A glutamate on a strand of the target, an archaeal chagasin family peptidase inhibitor I42, is held by both the backbone and the tyrosines of an 82-residue minibinder. The binder pairs its own strand with that strand and rests its helices alongside.

Target: MELTKGQTLNVTLEANPSTGYSWEVVELNNNILRQIGEPEYQQISNFTSEHPVVGAPVMQNFRFEIINTGQTTLKLVYRRPWEKDAAPSNNFSVDLVVR

Starting binder: QPVPFPDPVYDPGNADNPAGFIFYYNGGAEGLSRAEERRYYEMMIRYFERRAEEERRRNPRRARQYEEYARQLRREMRERLQ

This is the structural model for those sequences.
Amino acid sequence: MELTKGQTLNVTLEANPSTGYSWEVVELNNNILRQIGEPEYQQISNFTSEHPVVGAPVMQNFRFEIINTGQTTLKLVYRRPWEKDAAPSNNFSVDLVVR
Amino acid sequence: QPVPFPDPVYDPGNADNPAGFIFYYNGGAEGLSRAEERRYYEMMIRYFERRAEEERRRNPRRARQYEEYARQLRREMRERLQ
């Protein structure tokens, strides 16, 4: 994936918080990427407040500012926060080239 | 002229089971513009439509749930961003 300094990268991943699992960043090069704020949660059921759906997925939103040129890998894993030594249930990785 | 936002790019990286989407934009870190928010909705709709198609054969009930989420998002996008 090719990017330019000054752009903002959005990574949005499906989660099911009723399971205790969430996405977390495990590989980030702070010389190239700067994470913006805390990860945001977007619940699909909140788009209609009349009929909340228990166990509906949420989208976890991660934002990064591109602050320097270079090459890096951004990696996230899907696990329970209290199970840090367990193998992650899922992972996401993207190779970035910033020019 | 305004710099056009790129089309949504789905790139699962090395994931065997893609779990979302990734995109970039030229705006700052503070809040999404109306155009950026519309694009975020469109990315979510496309994601749920793809998930529905992937699940349709093995899990038609879950596929219908994903289709319903996409319809709800389209309705919300029309009501809030138009």

Every structure and effect here is a computed prediction, and binding has not been measured. Each mutant is made from, and compared with, the working design, the best so far.

## A29K and Y47K

What do A29K in a loop and Y47K in the first helix do? The predicted effect is strongly negative. The alanine touched target I36, and the tyrosine hydrogen-bonded to target E14 and lay against M59. The mutant cannot be placed reliably, so although lysine could pair with glutamate, its contacts are unknown.

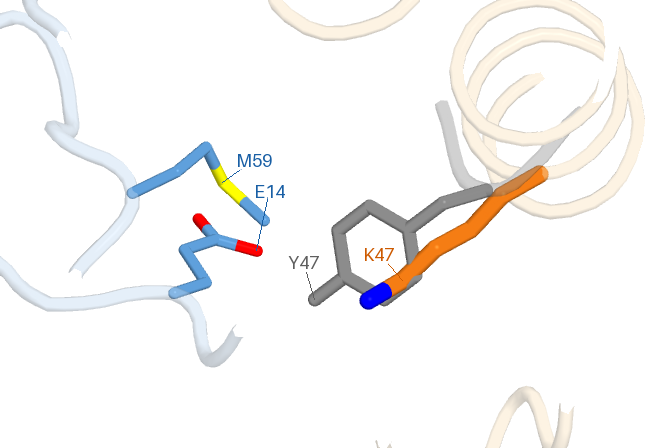
Y47K, laid onto the earlier pose, is shown with the old side chain gray, the new one orange, and target E14 and M59 blue. These views use one predicted model apiece and draw its polar contacts as dashes; the discussion ignores those that don't recur across predictions.

## G20L, Y41M, Y66H and Y69D

How does G20L in a loop fare with helical Y41M, Y66H and Y69D? Predicted binding is greatly reduced, and no dependable pose emerges. Binder Y66 hydrogen-bonded to target E14, while Y69 covered target I44, A56 and P57. Aspartate probably suits that nonpolar patch poorly, but no substitution is isolated.

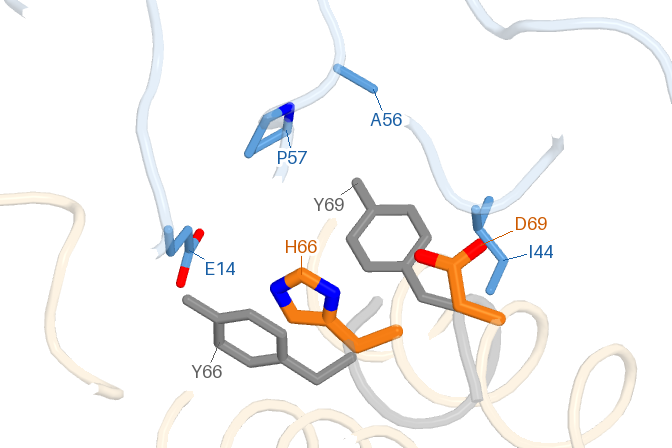
Y69D and Y66H are shown with target E14, I44, A56 and P57.

## A19L

Does A19L, just before the binder's strand, matter? It is predicted to be neutral. The backbone hydrogen bond with target E14 survives, and the lost contact with target W23 appears dispensable. Alanine stays.

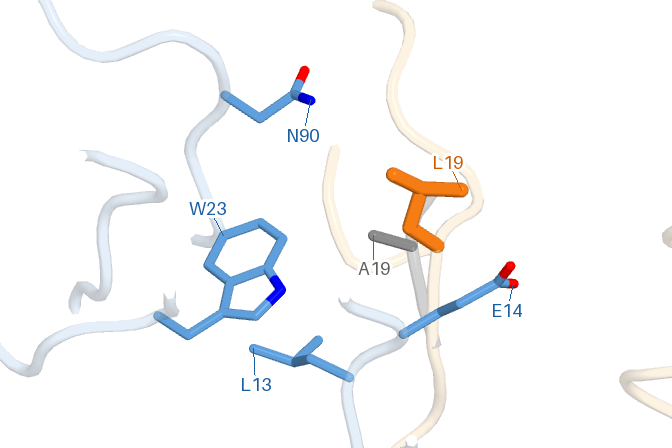
A19L is shown with target L13, E14, W23 and N90.

## Y69F

What follows from Y69F in the second helix? Predicted binding is essentially unchanged, and tyrosine stays. The ring leaves target I44 but still covers A56 and P57, suggesting that the hydroxyl adds little.

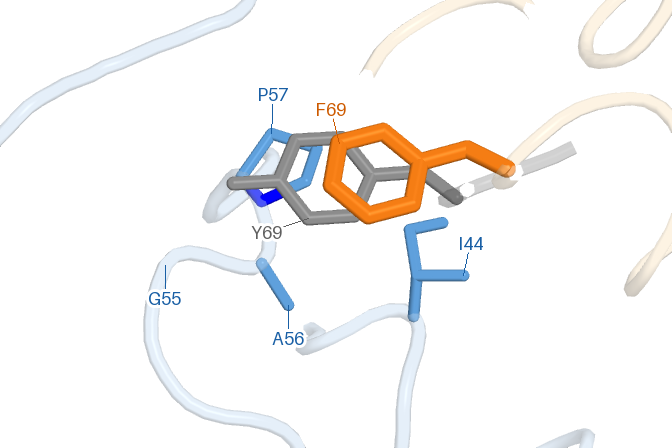
Y69F is shown with target I44, G55, A56 and P57.

## Y24S, Y25L, M44W and E76I

What if Y24S and Y25L in the strand join helical M44W and E76I? The mutant underperforms in silico. Serine only grazes target M1, L3, Q7 and L9, and leucine keeps just the backbone bond to target T8. The pose shifts, with both new helix residues and binder L73 leaving target F47. Lost packing in either region could be responsible.

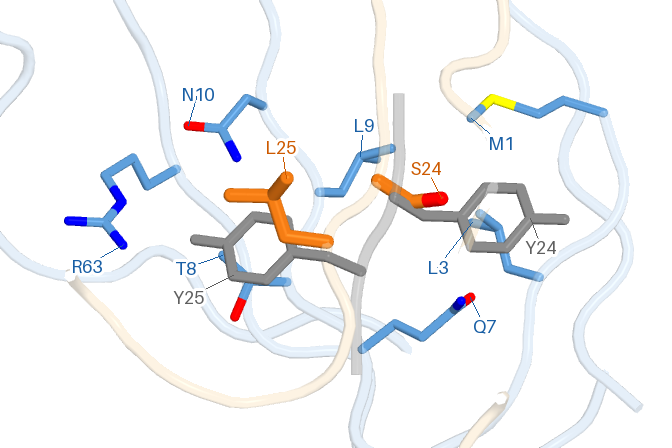
Y24S and Y25L are shown with target M1, L3, Q7, T8 and L9.

## F23M

How does the strand take F23M? Predicted affinity is higher, and this becomes the working design. Methionine keeps the backbone bond with target N10 but gives up the ring's packing there, while binder Y40 gains a hydrogen bond to target Q42. A flexible side chain may let its neighbours settle.

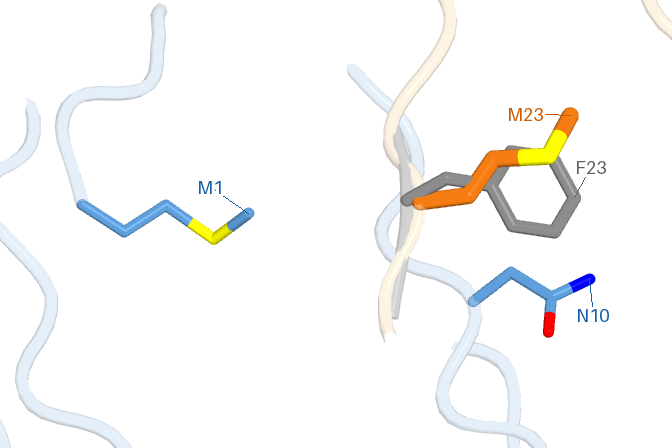
F23M is shown with target M1 and N10.

## F21L, M23F, Y40F and Y47F

What comes of F21L and M23F in the strand, with Y40F and Y47F in the first helix? They are predicted to be highly deleterious. Without hydroxyls, binder positions 40 and 47 lose their hydrogen bonds to target Q42 and E14, respectively. Leucine loses packing against target T12, and the pose moves. The missing bonds plausibly matter, but the favorable F23M is also undone.

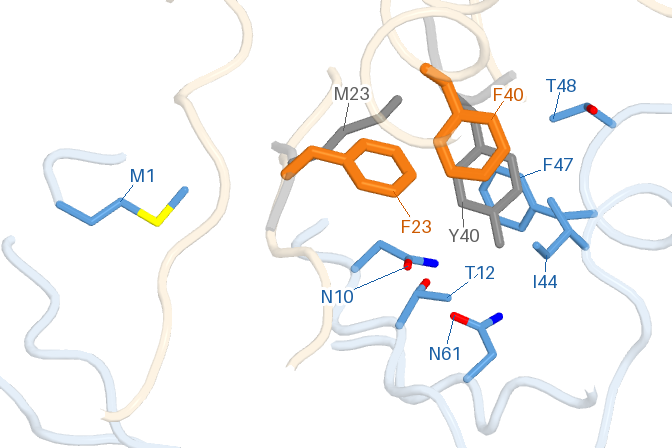
M23F and Y40F are shown with target N10, T12, F47 and N61.

## Y24L

What does Y24L do in the strand? Predicted affinity is about the same, and tyrosine stays. Leucine covers target M1, L3 and Q7 and adds L9, so a ring seems unnecessary in this setting.

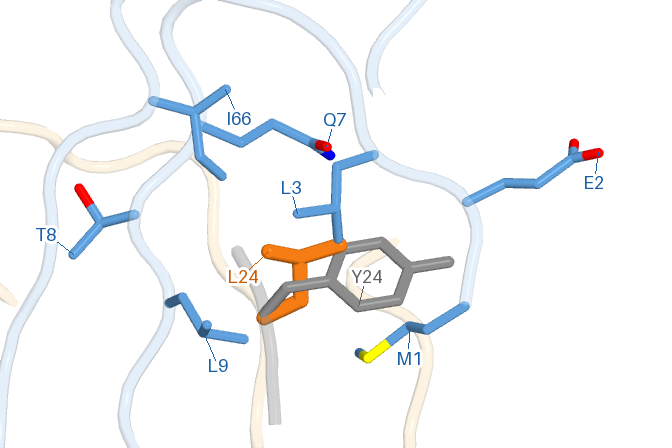
Y24L is shown with target M1, L3, Q7 and L9.

## G27K and Y66W

How do G27K after the strand and Y66W in the second helix fare? Predicted affinity is much lower. Lysine loses glycine's backbone hydrogen bond to target T8, perhaps because it allows fewer backbone shapes. Tryptophan touches target E14, I44 and P57 but no longer hydrogen-bonds to E14. Either loss could contribute.

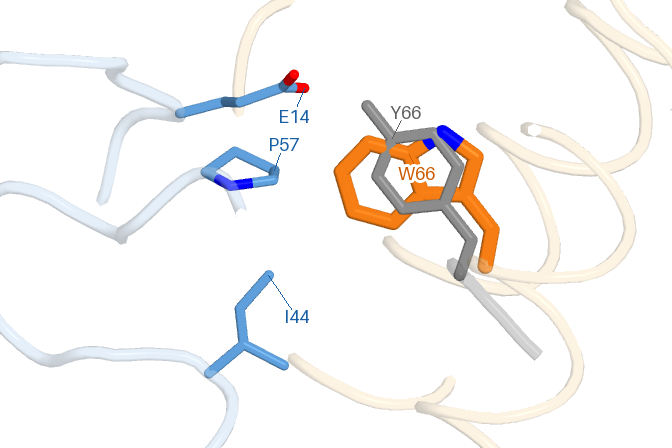
Y66W is shown with target E14, I44 and P57.

## P12N and Y69I

What about P12N in a loop with Y69I in the second helix? The pair outperforms in silico and is carried forward. Isoleucine keeps target I44 and trades P57 for V53 and A56, nonpolar partners that suit its branched chain. Binder Y40 and Y41 gain hydrogen bonds to target T12 and the F47 backbone, respectively. Position 12 makes no lasting contact, though an indirect contribution remains possible.

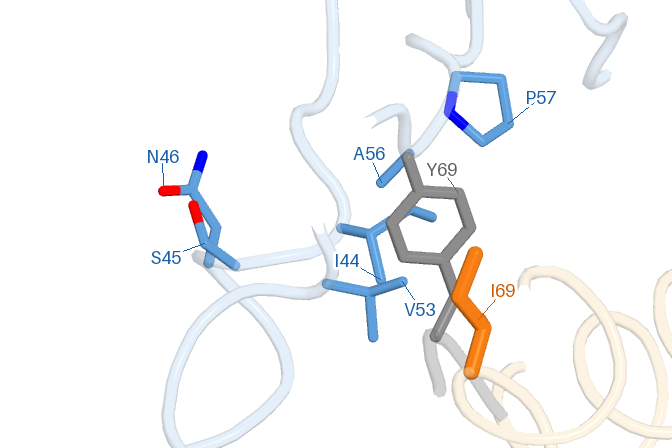
Y69I is shown with target I44, V53, A56 and P57.

## F5K, D7E, E68R and Q72D

What happens with loop substitutions F5K and D7E plus second-helix E68R and Q72D? Predicted binding is reduced. D72 loses glutamine's bond to the target H51 backbone and puts negative charge near target E50. Binder positions 65, 68 and 69 all release target V53, suggesting a loosened helix. The loop positions have no stable contact before or after.

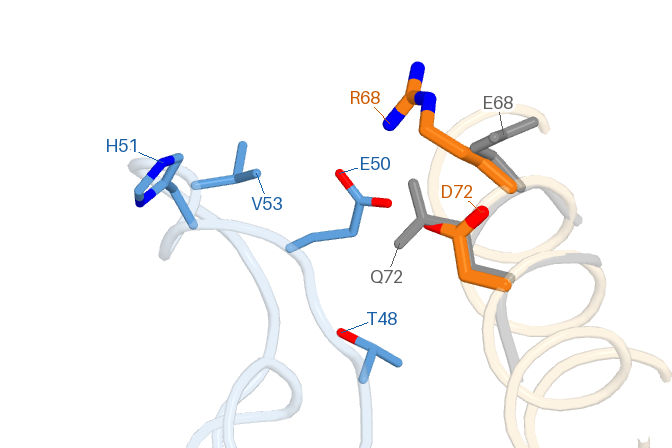
Q72D and E68R are shown with target T48, E50, H51 and V53.

## D7E and Y24L

How do D7E and Y24L behave together? The predicted effect is negative. Leucine loses target Q7, and binder Y40 and Y41 disengage from target F47, while position 7 still has no regular partner. Y24L was neutral earlier, so either D7E or the changed working design may explain the difference.

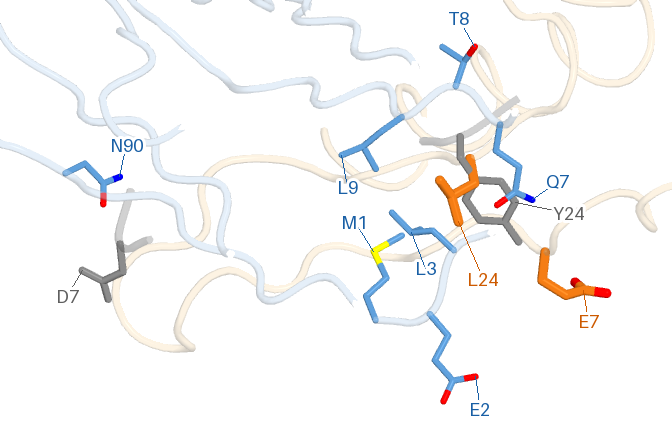
Y24L and D7E are shown with target M1, L3, Q7, L9 and N90.

## F5K and I22V

Does F5K with I22V in the strand make a difference? The pair is predicted to be neutral and is not kept. The shorter valine loses target V94 but retains M1, L9, V11 and F92, apparently enough of this hydrophobic patch. Position 5 remains unengaged.

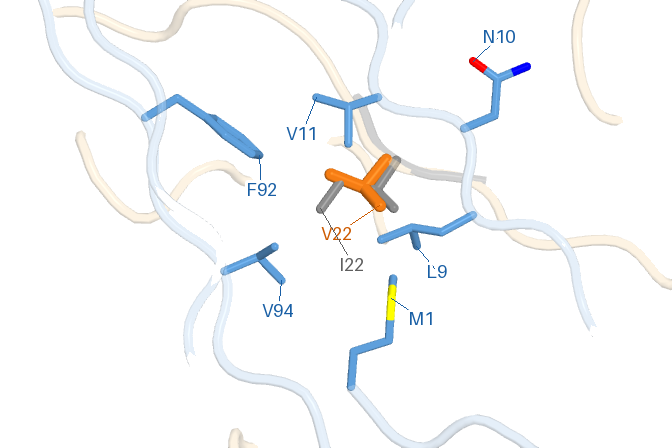
I22V is shown with target M1, L9, V11, F92 and V94.

## N26P, Q65M, E68R and E79R

What results from N26P at the strand's end with second-helix Q65M, E68R and E79R? Predicted binding is improved, and all four enter the working design. Proline gives up a hydrogen bond to target Q7, while binder G27 gains a backbone bond with target G6. Methionine keeps target V53 and exchanges a bond to the V54 backbone for contact with G55.

Binder R68 removes a negative charge near target E50, and R79 only brushes target S49. Less repulsion may help, but E68R also appeared in an underperforming mutant and cannot take the credit alone.

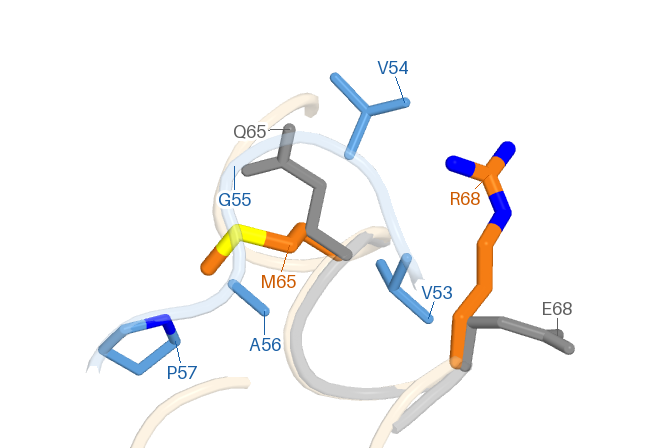
Q65M and E68R are shown with target V53, V54 and G55.

## Y47H

What is the effect of Y47H in the first helix? It is predicted to be deleterious. Histidine still hydrogen-bonds to target E14 and touches M59, but no longer packs against E14. Tyrosine's larger ring thus seems to contribute beyond its hydrogen bond.

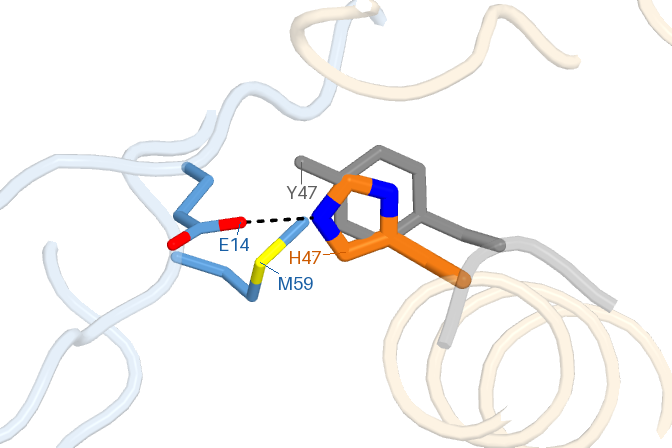
Y47H is shown with target E14 and M59.

## R62K and E76S

How does the second helix take R62K and E76S? Predicted binding is about unchanged, and neither is kept. Lysine loses arginine's salt bridge with target E14, while serine stays against target T48 and adds a hydrogen bond to the F47 backbone. Loss and gain may offset each other.

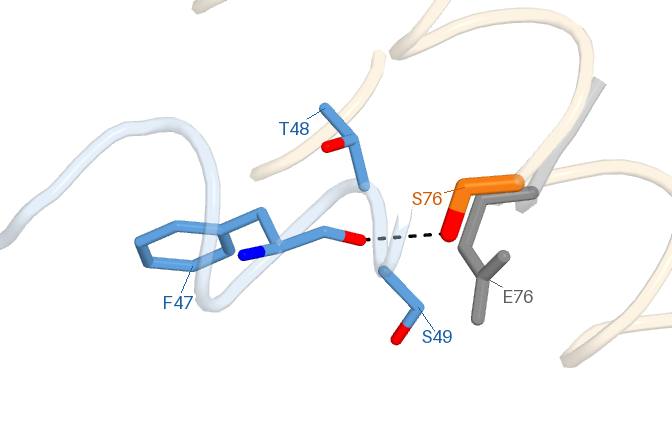
E76S is shown with target F47, T48 and S49.

## What the target wants

The best design carries P12N, F23M, N26P, Q65M, E68R, Y69I and E79R. It far outperforms the start in silico, with a confidently predicted interface.

Final binder: QPVPFPDPVYDNGNADNPAGFIMYYPGGAEGLSRAEERRYYEMMIRYFERRAEEERRRNPRRARMYERIARQLRREMRRRLQ

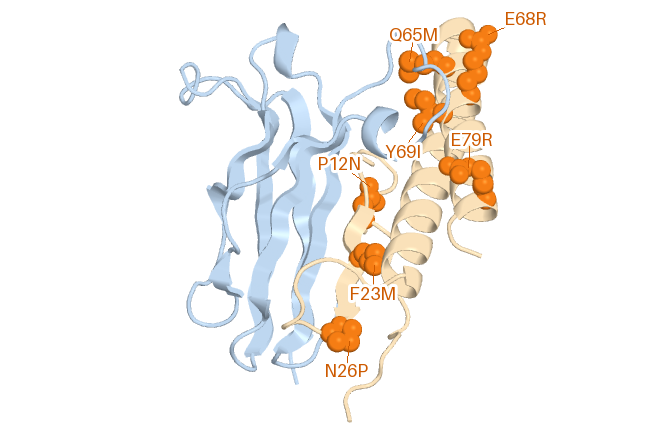
The final complex shows the target in pale blue, the binder in pale orange, and side chains that differ from the start as orange spheres.

The predictions favor backbone pairing from binder positions 19, 21, 23, 25 and 27 to target E14, T12, N10, T8 and G6. Along that stretch they favor hydrophobic bulk at 22 and 24, methionine over phenylalanine at 23, and possibly glycine at 27.

In the helices, the favored design surrounds target E14 with binder Y47, Y66, R51 and R62, and uses binder Y40 and Y41 for hydrogen bonds and packing around target F47. Nonpolar side chains at binder 48, 65 and 69 cover target I44 and the V53–P57 loop. The predictions argue against shrinking binder Y47. Less directly, from combined substitutions, they disfavor losing the hydroxyls at 40 and 66, serine at 24, and aspartate at 69 or 72.